# Substitutions in a minibinder against sigma-70

The target is the RNA polymerase subunit sigma-70 from Actinomycetes.

Target sequence: MKTNESTDDELLARSVLHPQALGLLYERHAVAVSRFIARRAGHAAAEDLVGDVFVAALEARVRYKPHDSGSALPWLYGISGNVVRSYLRRQRPSAVVDADVGVDWHAVDDRVDARSARDQLRLALASLSPAEREAFLLVAWEGLSAAEAARTLGVDPTVVRTRLTRARQRARTVLSTTPISAV

Starting binder: PSERRRRVERRFNRAFPGPVFKRPALDTILRHVDREEEESRTSPRFQRIIRRGPRGFQRALNRVLGLPV

Backbone model:
Amino acid sequence: MKTNESTDDELLARSVLHPQALGLLYERHAVAVSRFIARRAGHAAAEDLVGDVFVAALEARVRYKPHDSGSALPWLYGISGNVVRSYLRRQRPSAVVDADVGVDWHAVDDRVDARSARDQLRLALASLSPAEREAFLLVAWEGLSAAEAARTLGVDPTVVRTRLTRARQRARTVLSTTPISAV
Amino acid sequence: PSERRRRVERRFNRAFPGPVFKRPALDTILRHVDREEEESRTSPRFQRIIRRGPRGFQRALNRVLGLPV
């Protein structure tokens, strides 16, 4: 029978006085956080930074505010974004990392279909502003709702929805006006 | 398509309702995302990340608890 707090919000509330509760949060979410980092800064950065995210979470735990979803992932992704941005500021230009989105296309398929999919994704992502691209990634890859992405980004949900609308328009335009099979 | 792939597709449709990617490209993208999510726990990269990440966090936790670092 359930005898422990099992939601992220309950773990974080308990962590104010019992910081070891964050160990359970790590066990639940380290994979998701590592994938978030890898998509934005590469797998080597994910290896280096996942611990830093949870150190920052430990330091920030007293300021955590519960949300309707009961999940701490939007909050952890906000911390992860700050950690990634600080890391990238110290490194070389990051345009190549953003274009790849951390996707290993070798494992999918090396046929023409796979190259065409990569080219379309690259073209669509390149057409977006940084803010539009991040809103798209949070919803499409991280699987957040617009409200959850708004929490991650520290903006109103209407801002996320506007960014997604603009991102869709830009991607649709660039993919419809750039010939892929034009010879 | 699997139940996971349908879930991934719903996420993409939430971000970009309506046609943006040509269908063959979208199917390929969705297939890749589905496979990545299924395999991430067992990959050598993931296992290294889990192993190497906890040390800094564990030391910070010990410091807050007043335990040996």

Every structure and outcome here is a computational prediction, and none has been checked by experiment.

## Step 1: R11H

R11, in the binder's first helix, hydrogen-bonds to the target backbone at A140 and W141 and rests against G143. The modeled complex suggests that R11H tightens binding, and this design becomes the template for further substitutions. H11 lies against target L144 and S145, while binder R4 picks up the W141 backbone bond. The compact ring may suit this loop better, though neighboring contacts shift too.

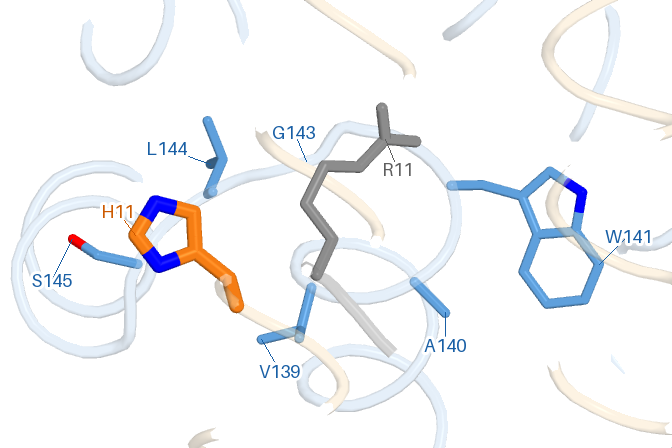
R11H near target A140, W141, L144 and S145, with the old side chain gray, the new one orange and target residues blue. Only one of the repeated predictions is pictured each time, with dashes for its possible hydrogen bonds; some don't hold up in repeat predictions, and the text doesn't count them.

## Step 2: R31M/E36V

In helix 2, binder R31 forms a salt bridge with target D109, close to R111, and binder E36 forms one with target R39. Grafting R31M/E36V onto the template is predicted to loosen its grip greatly, so the template stands. M31 only grazes its partners, and V36 lies uncharged against target R35 and R39. Losing the salt bridges probably matters, but their shares cannot be separated.

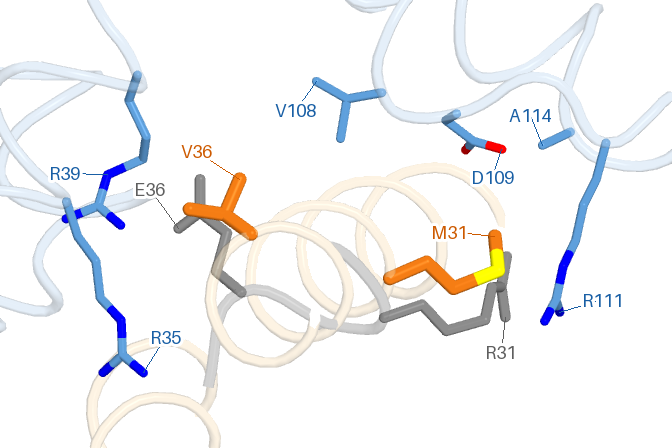
R31M/E36V with target R35, R39, D109 and R111.

## Step 3: H11R/F57P

Binder H11 contacts target L144 and S145, while F57, in helix 3, sits among target L22, Y26, F54 and V55. Carrying H11R/F57P, the modeled complex appears far less stable than the template, and the binder cannot be placed reliably. Since the starting design docks with R11, I suspect the proline, which removes an aromatic anchor and tends to break helices.

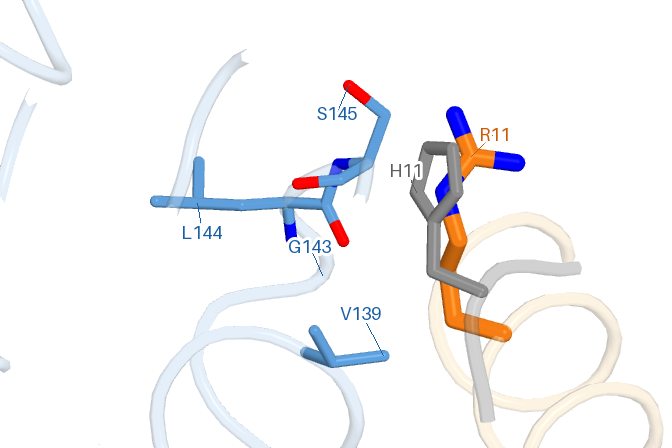
H11R beside target G143, L144 and S145.

## Step 4: F16L/S40A

F16, in the loop after the binder's first helix, packs against target F136, L164, A167 and R168; binder S40 just brushes target V31 and R35. With F16L/S40A introduced, predicted affinity falls, and the pair is dropped. L16 no longer reaches A167, and binder F12 loses target F136. Leucine may underfill this site, although S40A could contribute.

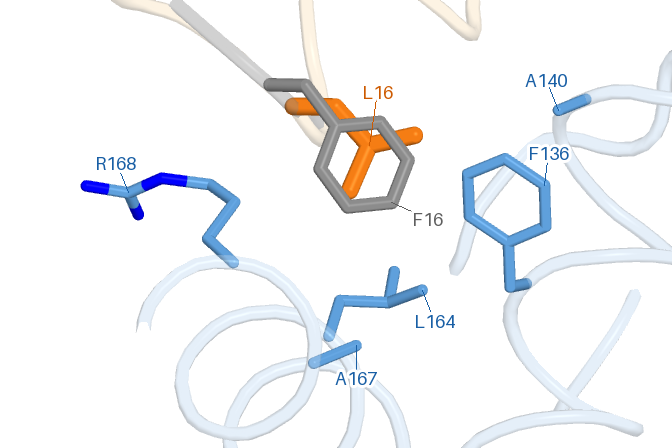
F16L among target F136, L164, A167 and R168.

## Step 5: R35S/E36H

Binder R35 hydrogen-bonds to the target backbone at A107 and V108, and its neighbor E36 pairs with target R39. R35S/E36H is predicted to bind much more loosely than the template, which stays. S35 finds no lasting partner, and H36 touches target R35 without a salt bridge. Serine presumably lacks the reach, and histidine the negative charge.

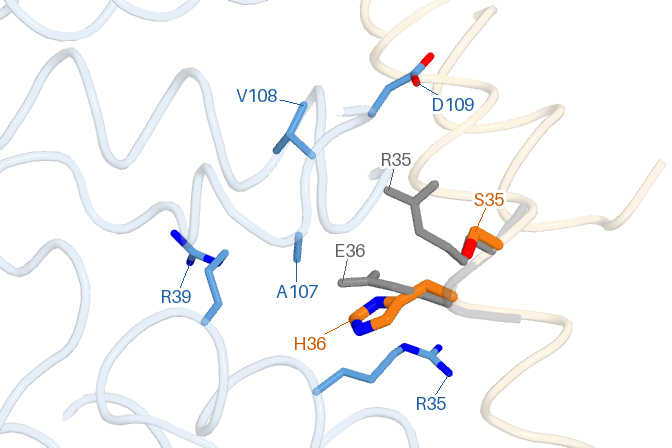
R35S/E36H with target R35, R39, A107 and V108.

## Step 6: E36K/F46L/R48N

Binder E36 pairs with target R39. In helix 3, F46 lies on target V31, S34 and R35, and R48 pairs with target E47. The model suggests that E36K/F46L/R48N weakens binding severely, and no dependable pose emerges. Lysine facing arginines should be repelled and asparagine cannot keep a salt bridge, but these are only chemical expectations.

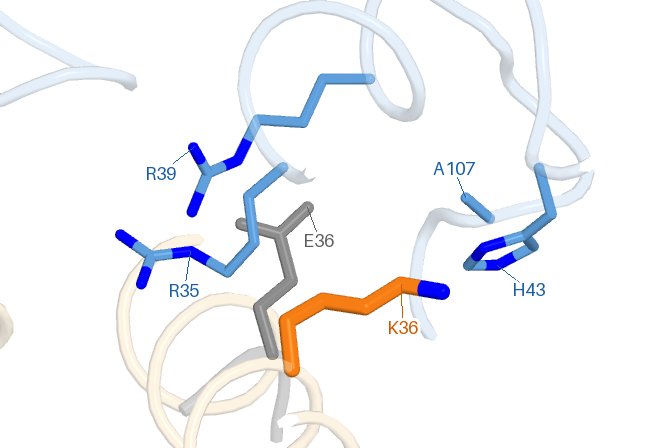
E36K near target R35 and R39.

## Step 7: E36D/I49E/A60L

Besides the E36 bridge to target R39, this step involves binder I49, whose backbone hydrogen-bonds to target Y26, and A60, which touches target V55. Grafting on E36D/I49E/A60L costs the template much of its predicted grip. D36 bridges to target R35 instead, E49 hardly meets Y26, and L60 adds target G51. Binder I29, P54 and V64 also lose packing, so the interface may be unsettled more widely.

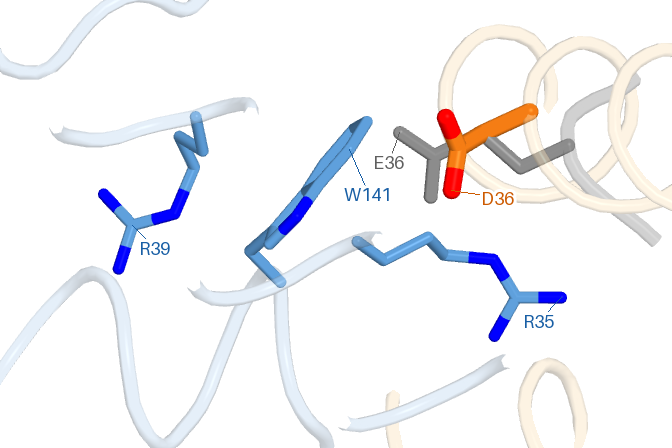
E36D with target R35, R39 and W141.

## Step 8: F16L/I29V

Binder F16 covers the site around target F136, and I29, in helix 2, packs against target L121, A140 and W141. With F16L/I29V, the computed complex looks far less stable than the template and has no trustworthy pose. F16L still allowed docking in step 4, so trimming I29 as well may remove too much hydrophobic bulk.

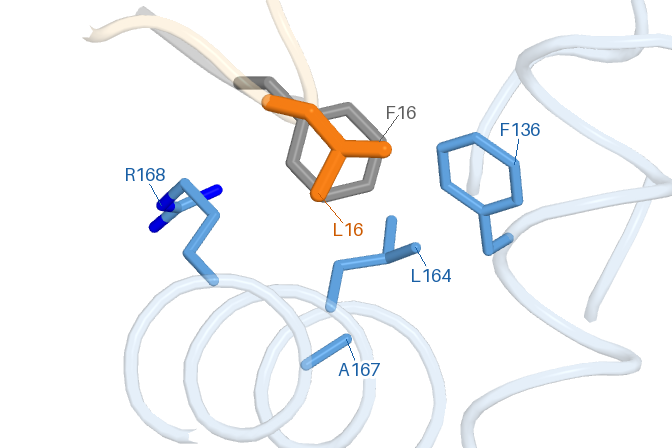
F16L near target F136, L164, A167 and R168.

## Step 9: A15T/I49E/V64I

The backbones of binder A15 and I49 hydrogen-bond to target R168 and Y26, respectively, and V64 rests on target P19 and L58. With A15T/I49E/V64I introduced, predicted affinity drops steeply, leaving the template in place. T15 adds target L164, I64 keeps its partners, and E49 hydrogen-bonds to target S34 and H43. These contacts do not explain the loss, though E49 now lies against target E47, a possible repulsion.

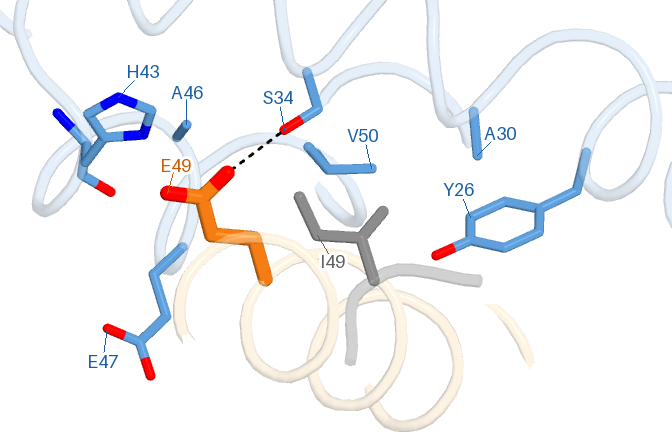
I49E with target Y26, S34, H43, A46 and E47.

## Step 10: K22W/F46H

Binder K22, early in helix 2, only skims target I180, while F46 packs against target V31, S34 and R35. K22W/F46H is predicted to bind more tightly and becomes the template. W22 spreads across target R168, A171, R172 and L175, whereas H46 keeps only V31. The tryptophan is the likelier source of the gain, since an indole packs well on arginines and aliphatic groups, but it is not tested alone.

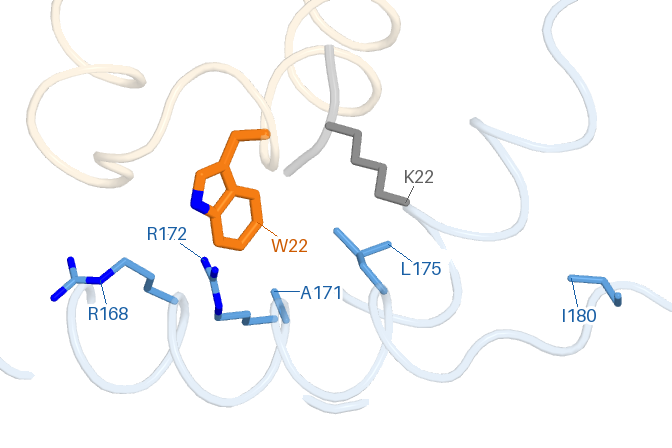
K22W with target R168, A171, R172 and L175.

## Step 11: F21E/L65F

Binder F21 lies on target R172 and L175, and L65, in helix 3, on target P19. The modeled complex suggests that F21E/L65F loosens binding, so neither is kept. F65 still touches P19, while E21 gains a salt bridge with R172 but gives up L175. An exposed ion pair may be a poor exchange for hydrophobic packing.

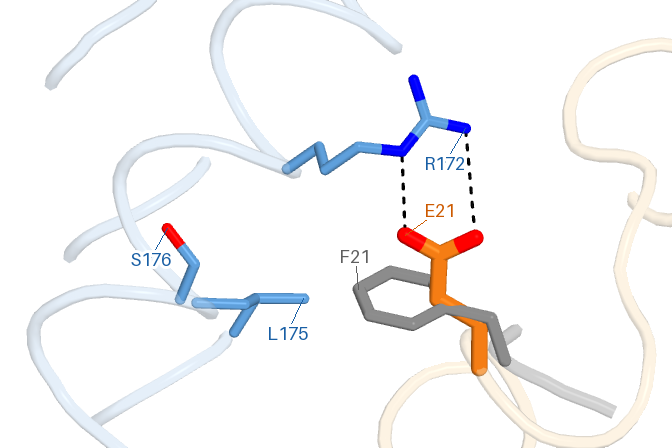
F21E beside target R172 and L175.

## Step 12: F21L/E37D/P54K

Binder F21 again starts on target R172 and L175, E37 pairs with target R35, and P54 rests on target Y26. Grafting F21L/E37D/P54K onto the template greatly improves its predicted grip, and all three carry forward. L21 and D37 preserve those contacts. K54 keeps Y26, adds a backbone hydrogen bond to it and forms a salt bridge with target E27. Lysine supplies a charge and a backbone NH that proline lacks, a plausible explanation, although the credit belongs to the set.

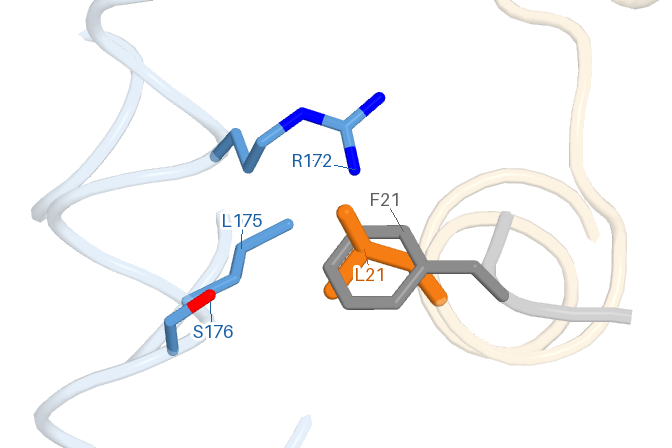
F21L beside target R172 and L175.

## Step 13: V8I

V8, in the binder's first helix, touches target A140. Carrying V8I, the modeled complex appears about as stable as the template, which is retained. I8 meets the same alanine, so the extra carbon seems to find nothing useful to bury.

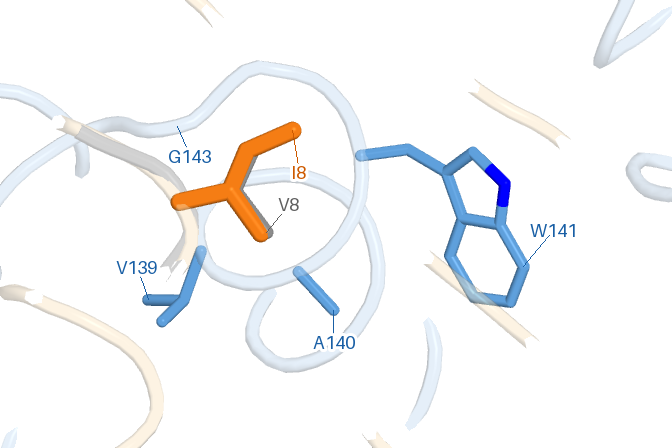
V8I near target A140 and W141.

## Step 14: H32F

Binder H32, midway along helix 2, packs against target V108 and W141 and hydrogen-bonds to the latter. With H32F introduced, predicted affinity holds roughly steady, and histidine stays. F32 loses the hydrogen bond but adds target V103 and W105, so broader packing may offset the loss.

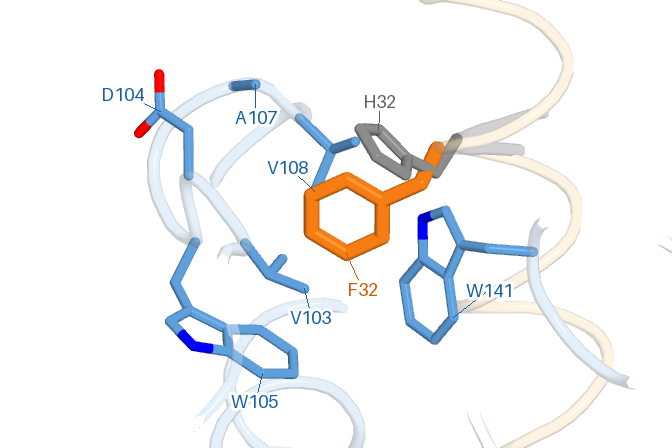
H32F among target V103, W105, V108 and W141.

## Step 15: I29N

Binder I29 nestles among target L121, F136, A140 and W141. I29N is expected to bind more loosely than the template and is set aside. N29 hydrogen-bonds to W141 and the A140 backbone but loses the nonpolar packing. This single substitution suggests that hydrogen bonds cannot repay the cost of putting an amide in a hydrophobic pocket.

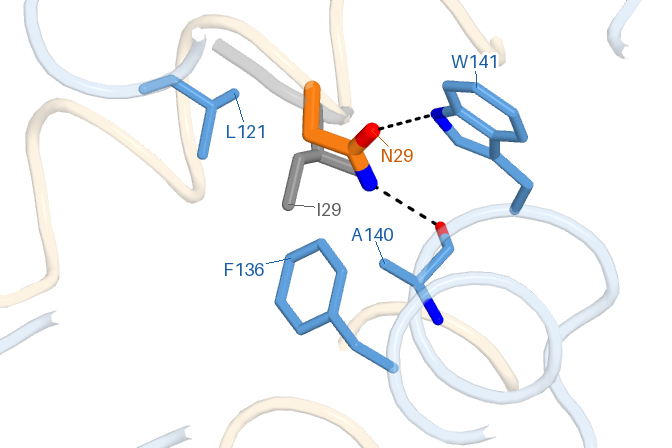
I29N among target L121, F136, A140 and W141.

## Step 16: A25N/I49A/L61K

Binder A25 lightly touches target L121, I49 now packs against target A46 and E47, and L61 covers target P19 and Q20. The model suggests that A25N/I49A/L61K weakens binding greatly, so the template stands. N25 makes only glancing contacts, A49 keeps its partners with less bulk, and K61 moves to target L58. Reduced hydrophobic cover may be responsible, and binder L21 and W22 also lose contacts.

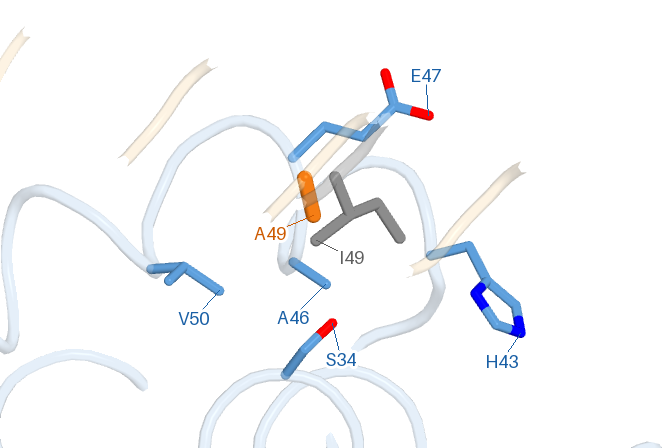
I49A beside target A46 and E47.

## What the target favors

The best design is that of step 12, which carries R11H/F21L/K22W/E37D/F46H/P54K. It has a confidently modeled interface and is predicted to bind far better than the starting design.

Final binder: PSERRRRVERHFNRAFPGPVLWRPALDTILRHVDREDEESRTSPRHQRIIRRGKRGFQRALNRVLGLPV

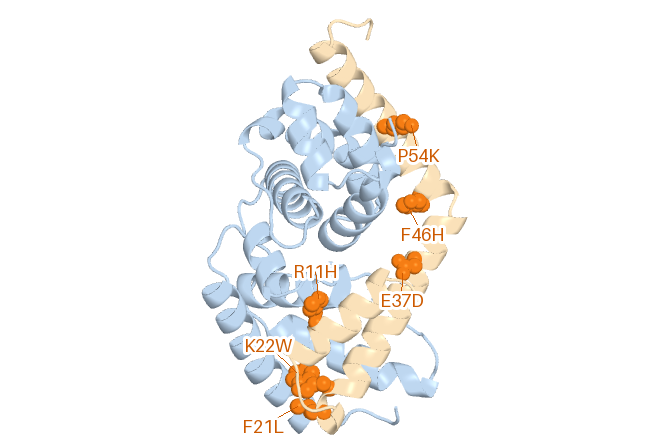
The final complex, with the target pale blue, the binder pale orange and side chains that differ from the start as orange spheres.

The predictions favor hydrophobic side chains at the main packing sites: binder I29 between target L121, F136 and W141, F16 on target F136, and L21 and W22 along target R168 to L175. In helix 3, F57 sits among target L22, Y26 and F54, with L61, V64 and L65 around target P19. Histidine is preferred to arginine at binder position 11, position 32 accepts histidine or phenylalanine, and position 8 valine or isoleucine.

Around these sites, the predictions favor complementary charges: acidic binder residues at 36 and 37 facing target R39 and R35, and basic ones at 31 and 54 facing target D109 and E27. Binder R35 reaches the target backbone at A107.

They disfavor a polar residue at binder position 29. Less certainly, because these changes come in groups, they argue against replacing E36 or I49, shrinking F16, putting charge at 21 or 61, or placing proline at 57. A new hydrogen bond or salt bridge looks most useful when the existing packing survives.